# Redesigning a nanobody against a putative quinol monooxygenase

The target is a putative quinol monooxygenase from Gammaproteobacteria.

Target sequence: MSIVVNLQSKAKPETTTKLISFIEEKLPAVRGFSGCMQVSICLNRDSGDLLFYEKWSSKEAHEKYLLNIQNNGVMAQLMSYLSDPPTVNYYESLDI

Starting nanobody, numbered sequentially rather than by an antibody scheme: EVQLVESGGGLVQAGGSLRLSCVASGIDVSTSFLAWYRQPPGNERDWVATIFVGGISYADSVKGRFTVSRDNAKNTLYLQMNSLEPEDTATYYCWDFYSNIWGQGTLVTVSS

Co-folded model of the target and the binder:
């Protein structure tokens, strides 16, 4: 059963363009990571609210991705662009 | 219920060192995704470092001066701060990614 990962954060206003470019550069790597099924990025430009809507084969697969970006420096770069820490919610994908 | 309690803050002279502690309950620090944040007076919170399993990341401003570690037996996360500078003055918080729970914070003041 696949899972949906909903990551919410807020972009720093002064670096939003750099953040979007950074995410765009890294998207092929996350989309090609084992167990990644979908990644969609949404931004509310008025508030700076940033949504990562993701679908993964399992929570474990998503956690392996998190460890990978922790170890290769991508996590540090991402965190530098955000004004709020990301919050995560996991959902079971219902077949309906 | 997840709870995080920071301690170890205080007044220190520039160039000095401090070690902060974050005692956790309701989670296991050995497998948790935890972070240190700091909030300078009158400013927004800034990310300091993250730890997840064996991976650790640091903000550029603290790299080489701050070290994250943990003691799994005490279920405690540490932040060793060396070569402290006045701009390191802030309230330091630990944060758990999965629960989105913050500690109460511990104040660090670095005098010149």
């Amino acid at each position: 059963m696949s899972i949906v990962v909903n990551l919410q954060s807020k972009a720093k206003p002064e670096t939003t363009t750099k953040l979007i470019s950074f995410i765009e550069e890294k998207l092929p790597a996350v989309r090609g990571f084992s167990g990644c099924m979908q990644v969609s990025i949404c931004l509310n430009r008025d508030s700076g609210d940033l949504l990562f809507y993701e679908k993964w084969s399992s929570k474990e697969a998503h956690e392996k991705y998190l460890l990978n970006i922790q170890n290769n420096g991508v996590m540090a770069q991402l965190m530098s662009y955000l004004s709020d820490p990301p919050t995560v919610n996991y959902y079971e994908s219902l077949d309906i | 219920e997840v709870q995080l309690v920071e301690s170890g803050g205080g007044l220190v002279q520039a160039g000095g060192s401090l070690r902060l502690s974050c005692v956790a309950s309701g989670i296991d620090v050995s497998t948790s995704f935890l972070a240190w944040y700091r909030q300078p007076p009158g400013n927004e919170r800034d990310w300091v470092a993250t730890i997840f399993v064996g991976g650790i990341s640091y903000a550029d401003s603290v790299k080489g001066r701050f070290t994250v570690s943990r003691d799994n037996a005490k279920n405690t996360l540490y932040l060793q701060m060396n070569s402290l500078e006045p701009e390191d003055t802030a309230t330091y918080y630990c944060w758990d990614f999965y629960s989105n729970i913050w500690g109460q914070g511990t104040l660090v003041t670095v005098s010149s």

Nothing here was tested at the bench: every structure and every effect on binding is a computed prediction.

1. Q: Does F52→Y + S57→G impair the nanobody's binding to the target? A: Yes, predicted binding is impaired. In CDR2, F52 rests against the target's E63, L66 and L67, while S57 hydrogen-bonds to its Q70. The binder shifts, Y52 lands by Q70, N71, G73 and A76, and G57 holds nothing steadily. Giving up the leucine contacts and the serine's bonding probably costs more than the new placement returns. The starting design remains the current lead.

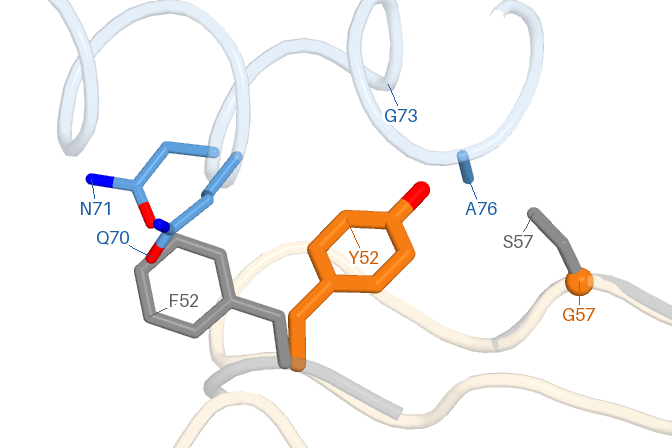
F52→Y + S57→G by target Q70, N71, G73 and A76, with the old binder laid onto the new pose; old side chains are gray, new ones orange and target residues blue. Each close-up shows one of several predicted models, with close polar atoms joined by dashes; some don't hold up in repeat predictions, and the text doesn't count them.

2. Q: How does binding shift, if at all, with F97→L + N100→Q? A: It shifts upward in the model. In CDR3, L97 keeps the phenylalanine's contact with target V88 but lets go of L7 and P86. Where N100 only grazes target T87, Q100 lies against it and hydrogen-bonds to the V88 backbone. Glutamine's extra reach may suit this strand, though the replacements are not tested separately. Binder D46 also gains a salt bridge to target K12. This becomes the current lead.

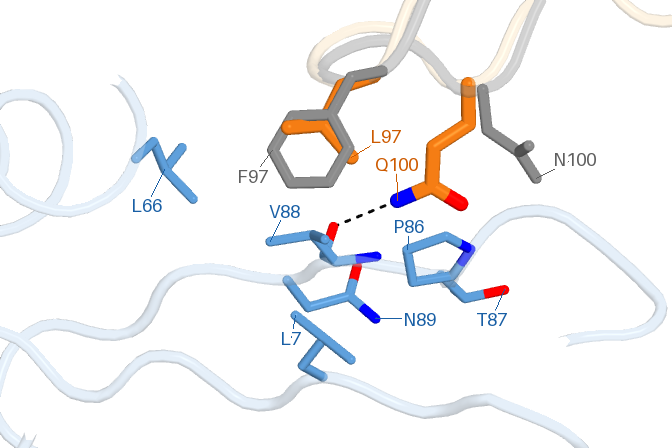
F97→L + N100→Q with target L7, L66, P86, T87, V88 and N89.

3. Q: What's the binding outcome of S57→F? A: A predicted reduction. The ring reaches target A76 and Q77 but cannot reproduce the serine's hydrogen bond to Q70. As the binder moves, its T50 also loses its bond to Q70, and its W47 leaves target A76 and M79. In this version of CDR2, the bulk seems to disturb more than it adds, and the replacement is dropped.

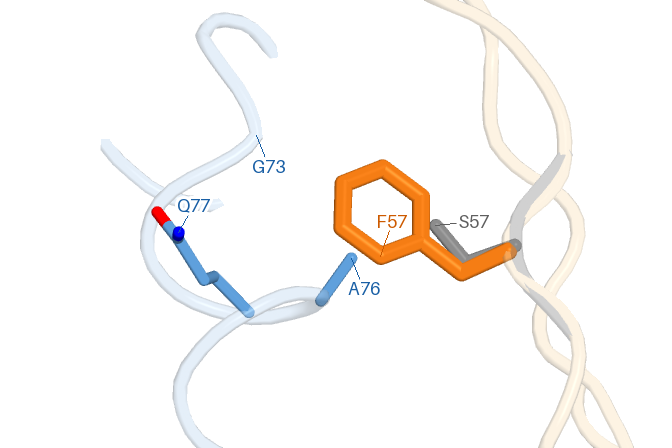
S57→F near target G73, A76 and Q77, with the old binder laid onto the new pose.

4. Q: Does G55→S + L97→F improve binding, or is it a liability? A: It's predicted to be a liability. S55 keeps the backbone hydrogen bond to target Q70 and adds a bond to N71, while F97 touches target L66 as well as V88. Binder F52 loses target E63, but the contacts mostly look like gains and do not explain the decline. The current lead stays.

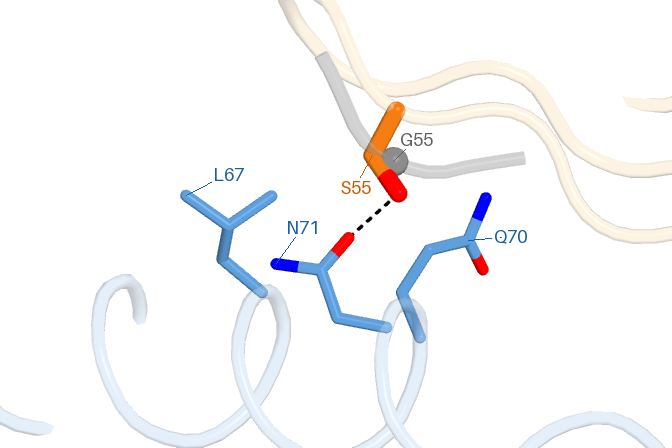
G55→S beside target L67, Q70 and N71.

5. Q: Does F52→N impair binding? A: Yes, predicted binding is severely impaired. The aromatic ring against target E63 and L66 gives way to a small amide that hydrogen-bonds to the Q70 backbone. The binder repositions, and its T50, G55 and S57 all lose their hydrogen bonds to Q70. The likely problem is that this loop has little to offer in the new position. The replacement is not kept.

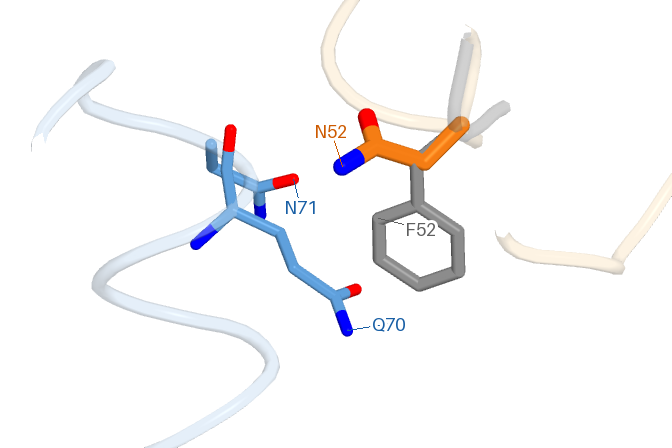
F52→N with target Q70 and N71, the old binder laid onto the new pose.

6. Q: Which way does binding shift, if at all, with F52→N + G55→S + S57→F? A: The predicted shift is upward. CDR2 trades its hold on target E63, L66 and Q70 for a new seat: N52 hydrogen-bonds to N71, S55 bonds to that residue's backbone, and F57 covers N72, G73 and A76. Binder F33 and Y37 pick up target M79. F52→N and S57→F each lose alone, and G55→S is part of a losing pair, so they appear to depend on one another, with the polar residues and the ring suiting the same shifted pose. All three enter the current lead.

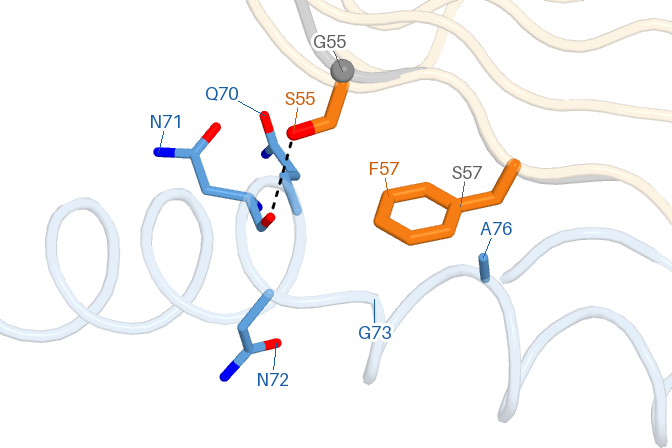
S57→F and G55→S against target Q70, N71, N72, G73 and A76, with the old binder laid onto the new pose.

7. Q: What's the binding outcome of T50→D + F57→P + Y98→L? A: A large predicted reduction. D50 moves from target M79 to A76, P57 retains only A76 of the ring's partners, and L98 sits by target E63 without the tyrosine's hydrogen bond to Q70. The pose changes, breaking the salt bridge from binder D46 to target K12. A charge beside a nonpolar surface and the loss of aromatic rings could each hurt. None is carried forward.

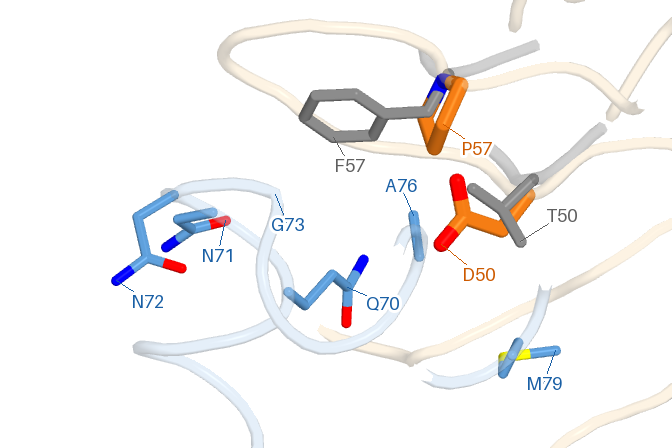
F57→P and T50→D with target Q70, N71, N72, G73, A76 and M79.

8. Q: Is V53→S + L97→F an improvement or a liability? A: It improves computed binding. Position 53 has no stable contact with the target before or after. L97 only brushes the target in this pose, whereas F97 settles against its L66, M75 and V88. The larger ring plausibly fills a nonpolar gap, although S53 may contribute indirectly. The same L97→F belongs to a losing pair in step 4, so its surroundings seem to matter. Both replacements join the current lead.

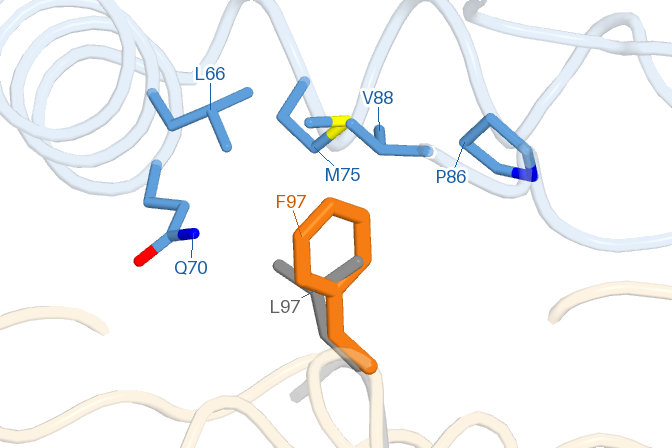
L97→F among target L66, Q70, M75, P86 and V88.

9. Q: Does G54→D + S55→D impair binding? A: Yes, the model expects weaker binding. Like the glycine before it, D54 finds no lasting partner. D55 still touches target N71 but loses the serine's hydrogen bond to its backbone. A charged aspartate cannot donate a hydrogen bond as a hydroxyl can, which may account for the loss, and neither new charge forms a salt bridge to the target. The current lead is unchanged.

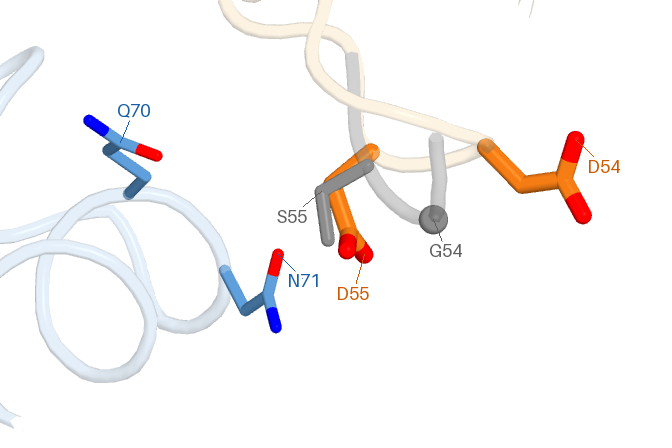
S55→D and G54→D near target Q70 and N71.

10. Q: How does W95→V shift binding, if at all? A: Upward, by prediction. In CDR3, the tryptophan spans target M79 and P85, while valine touches only P85. Framework residue Y37 now reaches the target's S83 and D84, and binder S55 gains a hydrogen bond to N71, although F97 lets go of L66. Removing bulk may allow the framework to settle closer to the target's loop. V95 goes into the current lead.

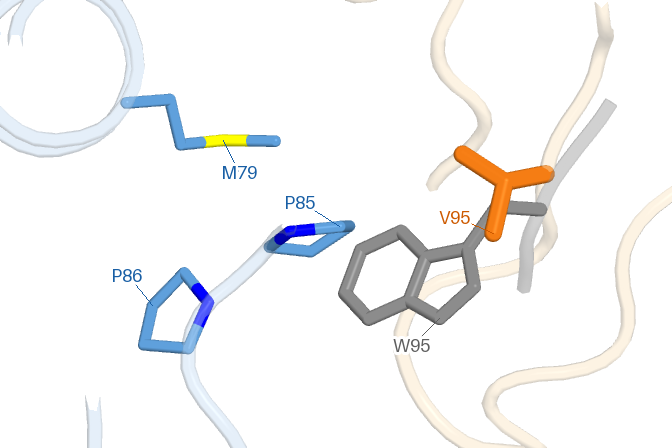
W95→V beside target M79, P85 and P86.

11. Q: What's the outcome for binding of F33→N + F97→T + Q100→V? A: A steep predicted reduction. In CDR1, N33 hydrogen-bonds to target Q70 but abandons M75 and M79. T97 keeps only P85 of the patch it forms with M75, P86 and V88. V100 cannot make the glutamine's bond to the P86 backbone and hardly reaches the target. The smaller side chains probably leave too much nonpolar surface uncovered, though the blame cannot be divided. All three are discarded.

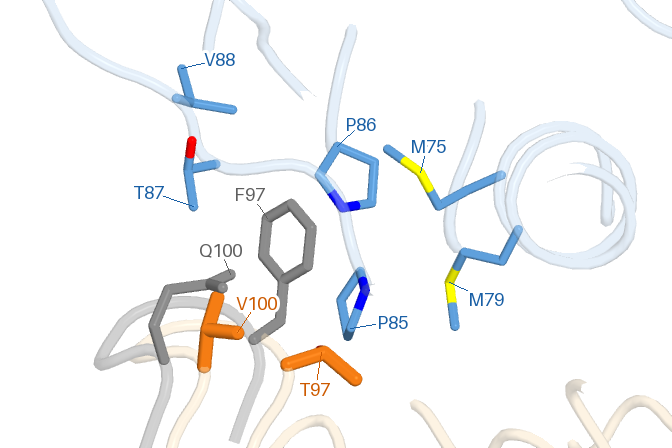
F97→T and Q100→V with target M75, M79, P85, P86, T87 and V88.

12. Q: Does N52→H + F57→S help binding, or is it a liability? A: It's a major liability in the model. H52 leans on target L67 and Q70 without the asparagine's hydrogen bonds to Q70 and N71. S57 makes only glancing contact where the ring covered N71 through G73 and A76. Binder S55 also loses the N71 backbone. Serine serves at 57 in the starting design, but this combination appears to undo the arrangement from step 6. The current lead holds.

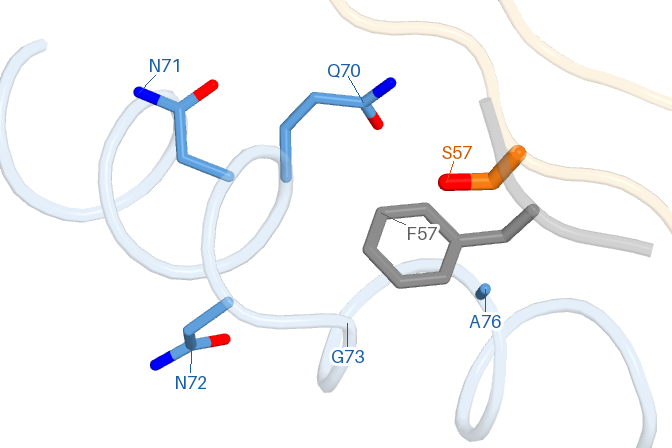
F57→S by target Q70, N71, N72, G73 and A76.

13. Q: Does F57→L impair binding? A: Yes, predicted binding falls sharply. Leucine retains target A76 but loses N71, N72 and G73, and binder N52 no longer hydrogen-bonds to Q70 or N71. This lone replacement shows that being hydrophobic is not enough here. Glycine leaves the target's backbone exposed at G73, and a flat ring probably lies across it better than a branched chain, steadying the rest of CDR2. F57 stays.

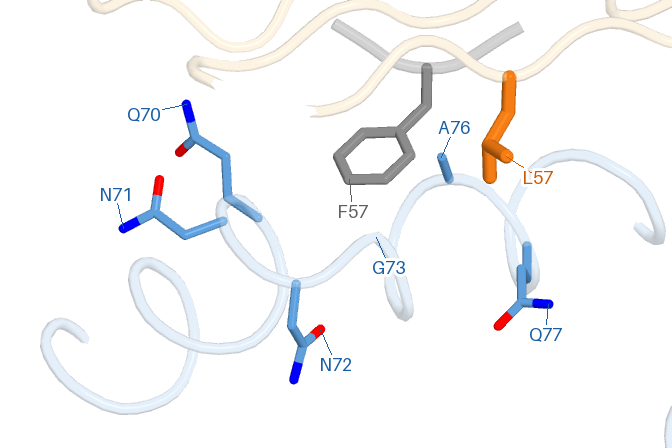
F57→L with target Q70, N71, N72, G73, A76 and Q77.

14. Q: What shift in binding, if any, comes with F33→H + Y98→T? A: A large downward one is predicted. H33 hydrogen-bonds to target Q70 but, like N33 earlier, loses M75 and M79. T98 makes no steady contact, whereas the tyrosine lies against target L66 and bonds to Q70. Binder S55 also stops bonding to N71. A polar bond at 33 seems a poor trade for the methionines, though the loss of Y98 could matter as much. Neither replacement is kept.

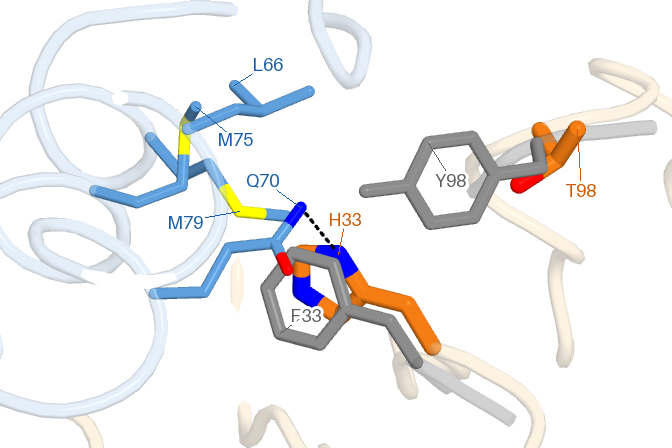
F33→H + Y98→T with target L66, Q70, M75 and M79.

15. Q: What's the binding outcome of F33→L + F97→R + Q100→F? A: A large predicted reduction. The model cannot place this binder reliably, so there are no new contacts to read. The replacements remove the ring next to target M75 and M79, put a charge where F97 meets nonpolar residues, and eliminate the amide that bonds to the target's P86 backbone. Any of these might be responsible. The current lead stands.

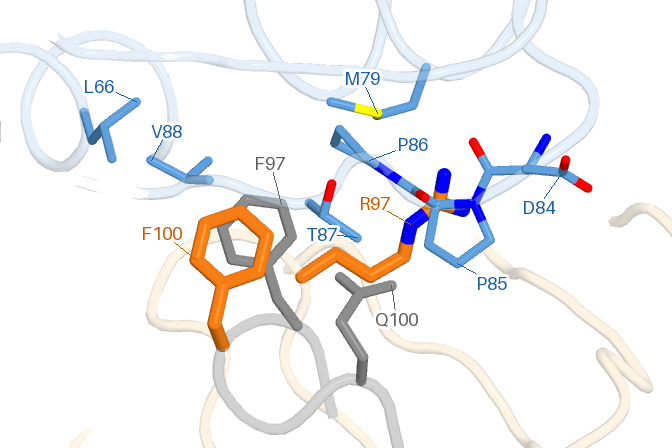
F97→R and Q100→F with target L66, M79, D84, P85, P86, T87 and V88.

16. Q: Does N52→W + F97→I improve binding, or is it a liability? A: It's predicted to be a serious liability. No trustworthy binding position emerges, so the reasons are conjecture. Tryptophan may be too large for the spot where N52 bonds to target Q70 and N71, and isoleucine may not span the patch from M75 to V88 as the ring does. The pair is set aside.

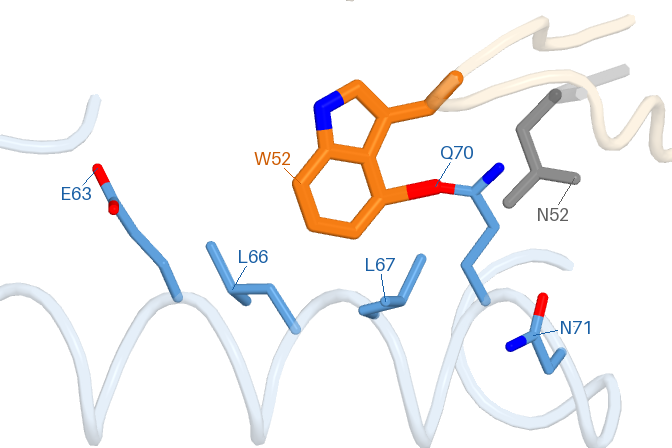
N52→W near target E63, L66, L67, Q70 and N71.

17. Q: Does A35→V + T50→I impair binding? A: No; predicted binding is left about the same. V35 in CDR1 meets target M79, which the alanine only skims, and I50 adds A76 to the threonine's contact with M79. Meanwhile binder F33 loses M79, and Y37 loses S83 and D84. The added nonpolar bulk seems to redistribute contact without a net gain, and the current lead is retained.

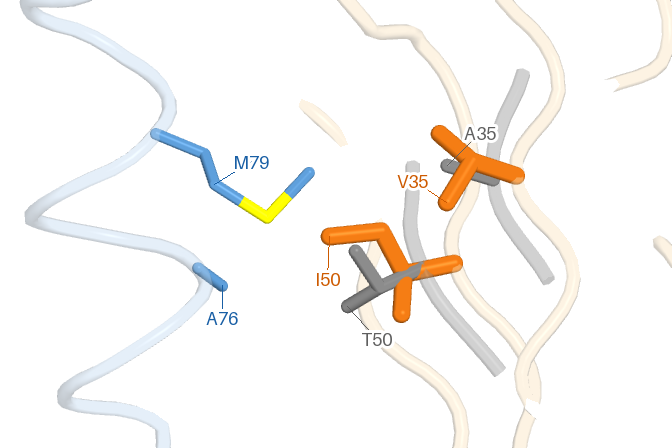
T50→I + A35→V beside target A76 and M79.

The best design overall comes from step 10 and is predicted to bind far better than the start, with a confidently modelled interface. It carries F52→N + V53→S + G55→S + S57→F + W95→V + N100→Q, with position 97 back at its original phenylalanine.

Final sequence: EVQLVESGGGLVQAGGSLRLSCVASGIDVSTSFLAWYRQPPGNERDWVATINSGSIFYADSVKGRFTVSRDNAKNTLYLQMNSLEPEDTATYYCVDFYSQIWGQGTLVTVSS

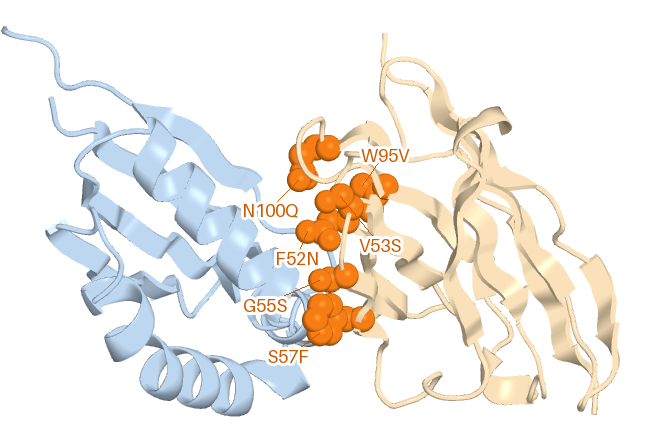
The final complex, with the target in pale blue, the binder in pale orange and side chains that differ from the start as orange spheres.

So what does this target want from a binder? Around its Q70 to A76 stretch, the predictions favor a matched CDR2 set: N52 and S55 to hydrogen-bond with N71, and a flat F57 ring over N72, G73 and A76. These are best introduced together, since the asparagine and the ring each do worse alone.

For the target's nonpolar surface, the predictions favor phenylalanine at binder position 33, against M75 and M79, and at 97, against M75, P85, P86 and V88. The binder's Y98 offers both a ring for L66 and a hydrogen bond to Q70, while Q100 reaches the backbone at P86. Support for these choices comes from combined replacements, so it is less direct than for F57 or V95.

By the target's P85, a compact valine is preferred to tryptophan at binder position 95. The framework completes the modelled interface: Y37 and W102 lie along D84 and P85, W47 covers A76, M79 and S80, and R45 and D46 form salt bridges with D84 and K12 respectively.

In the final pose, the predictions argue against giving up the ring at 57, and more tentatively against bulky residues at 52, aspartates at 50, 54 and 55, and smaller or more polar substitutes for the aromatics at 33, 97 and 98. Extra nonpolar bulk at 35 and 50 is tolerated but brings no predicted benefit.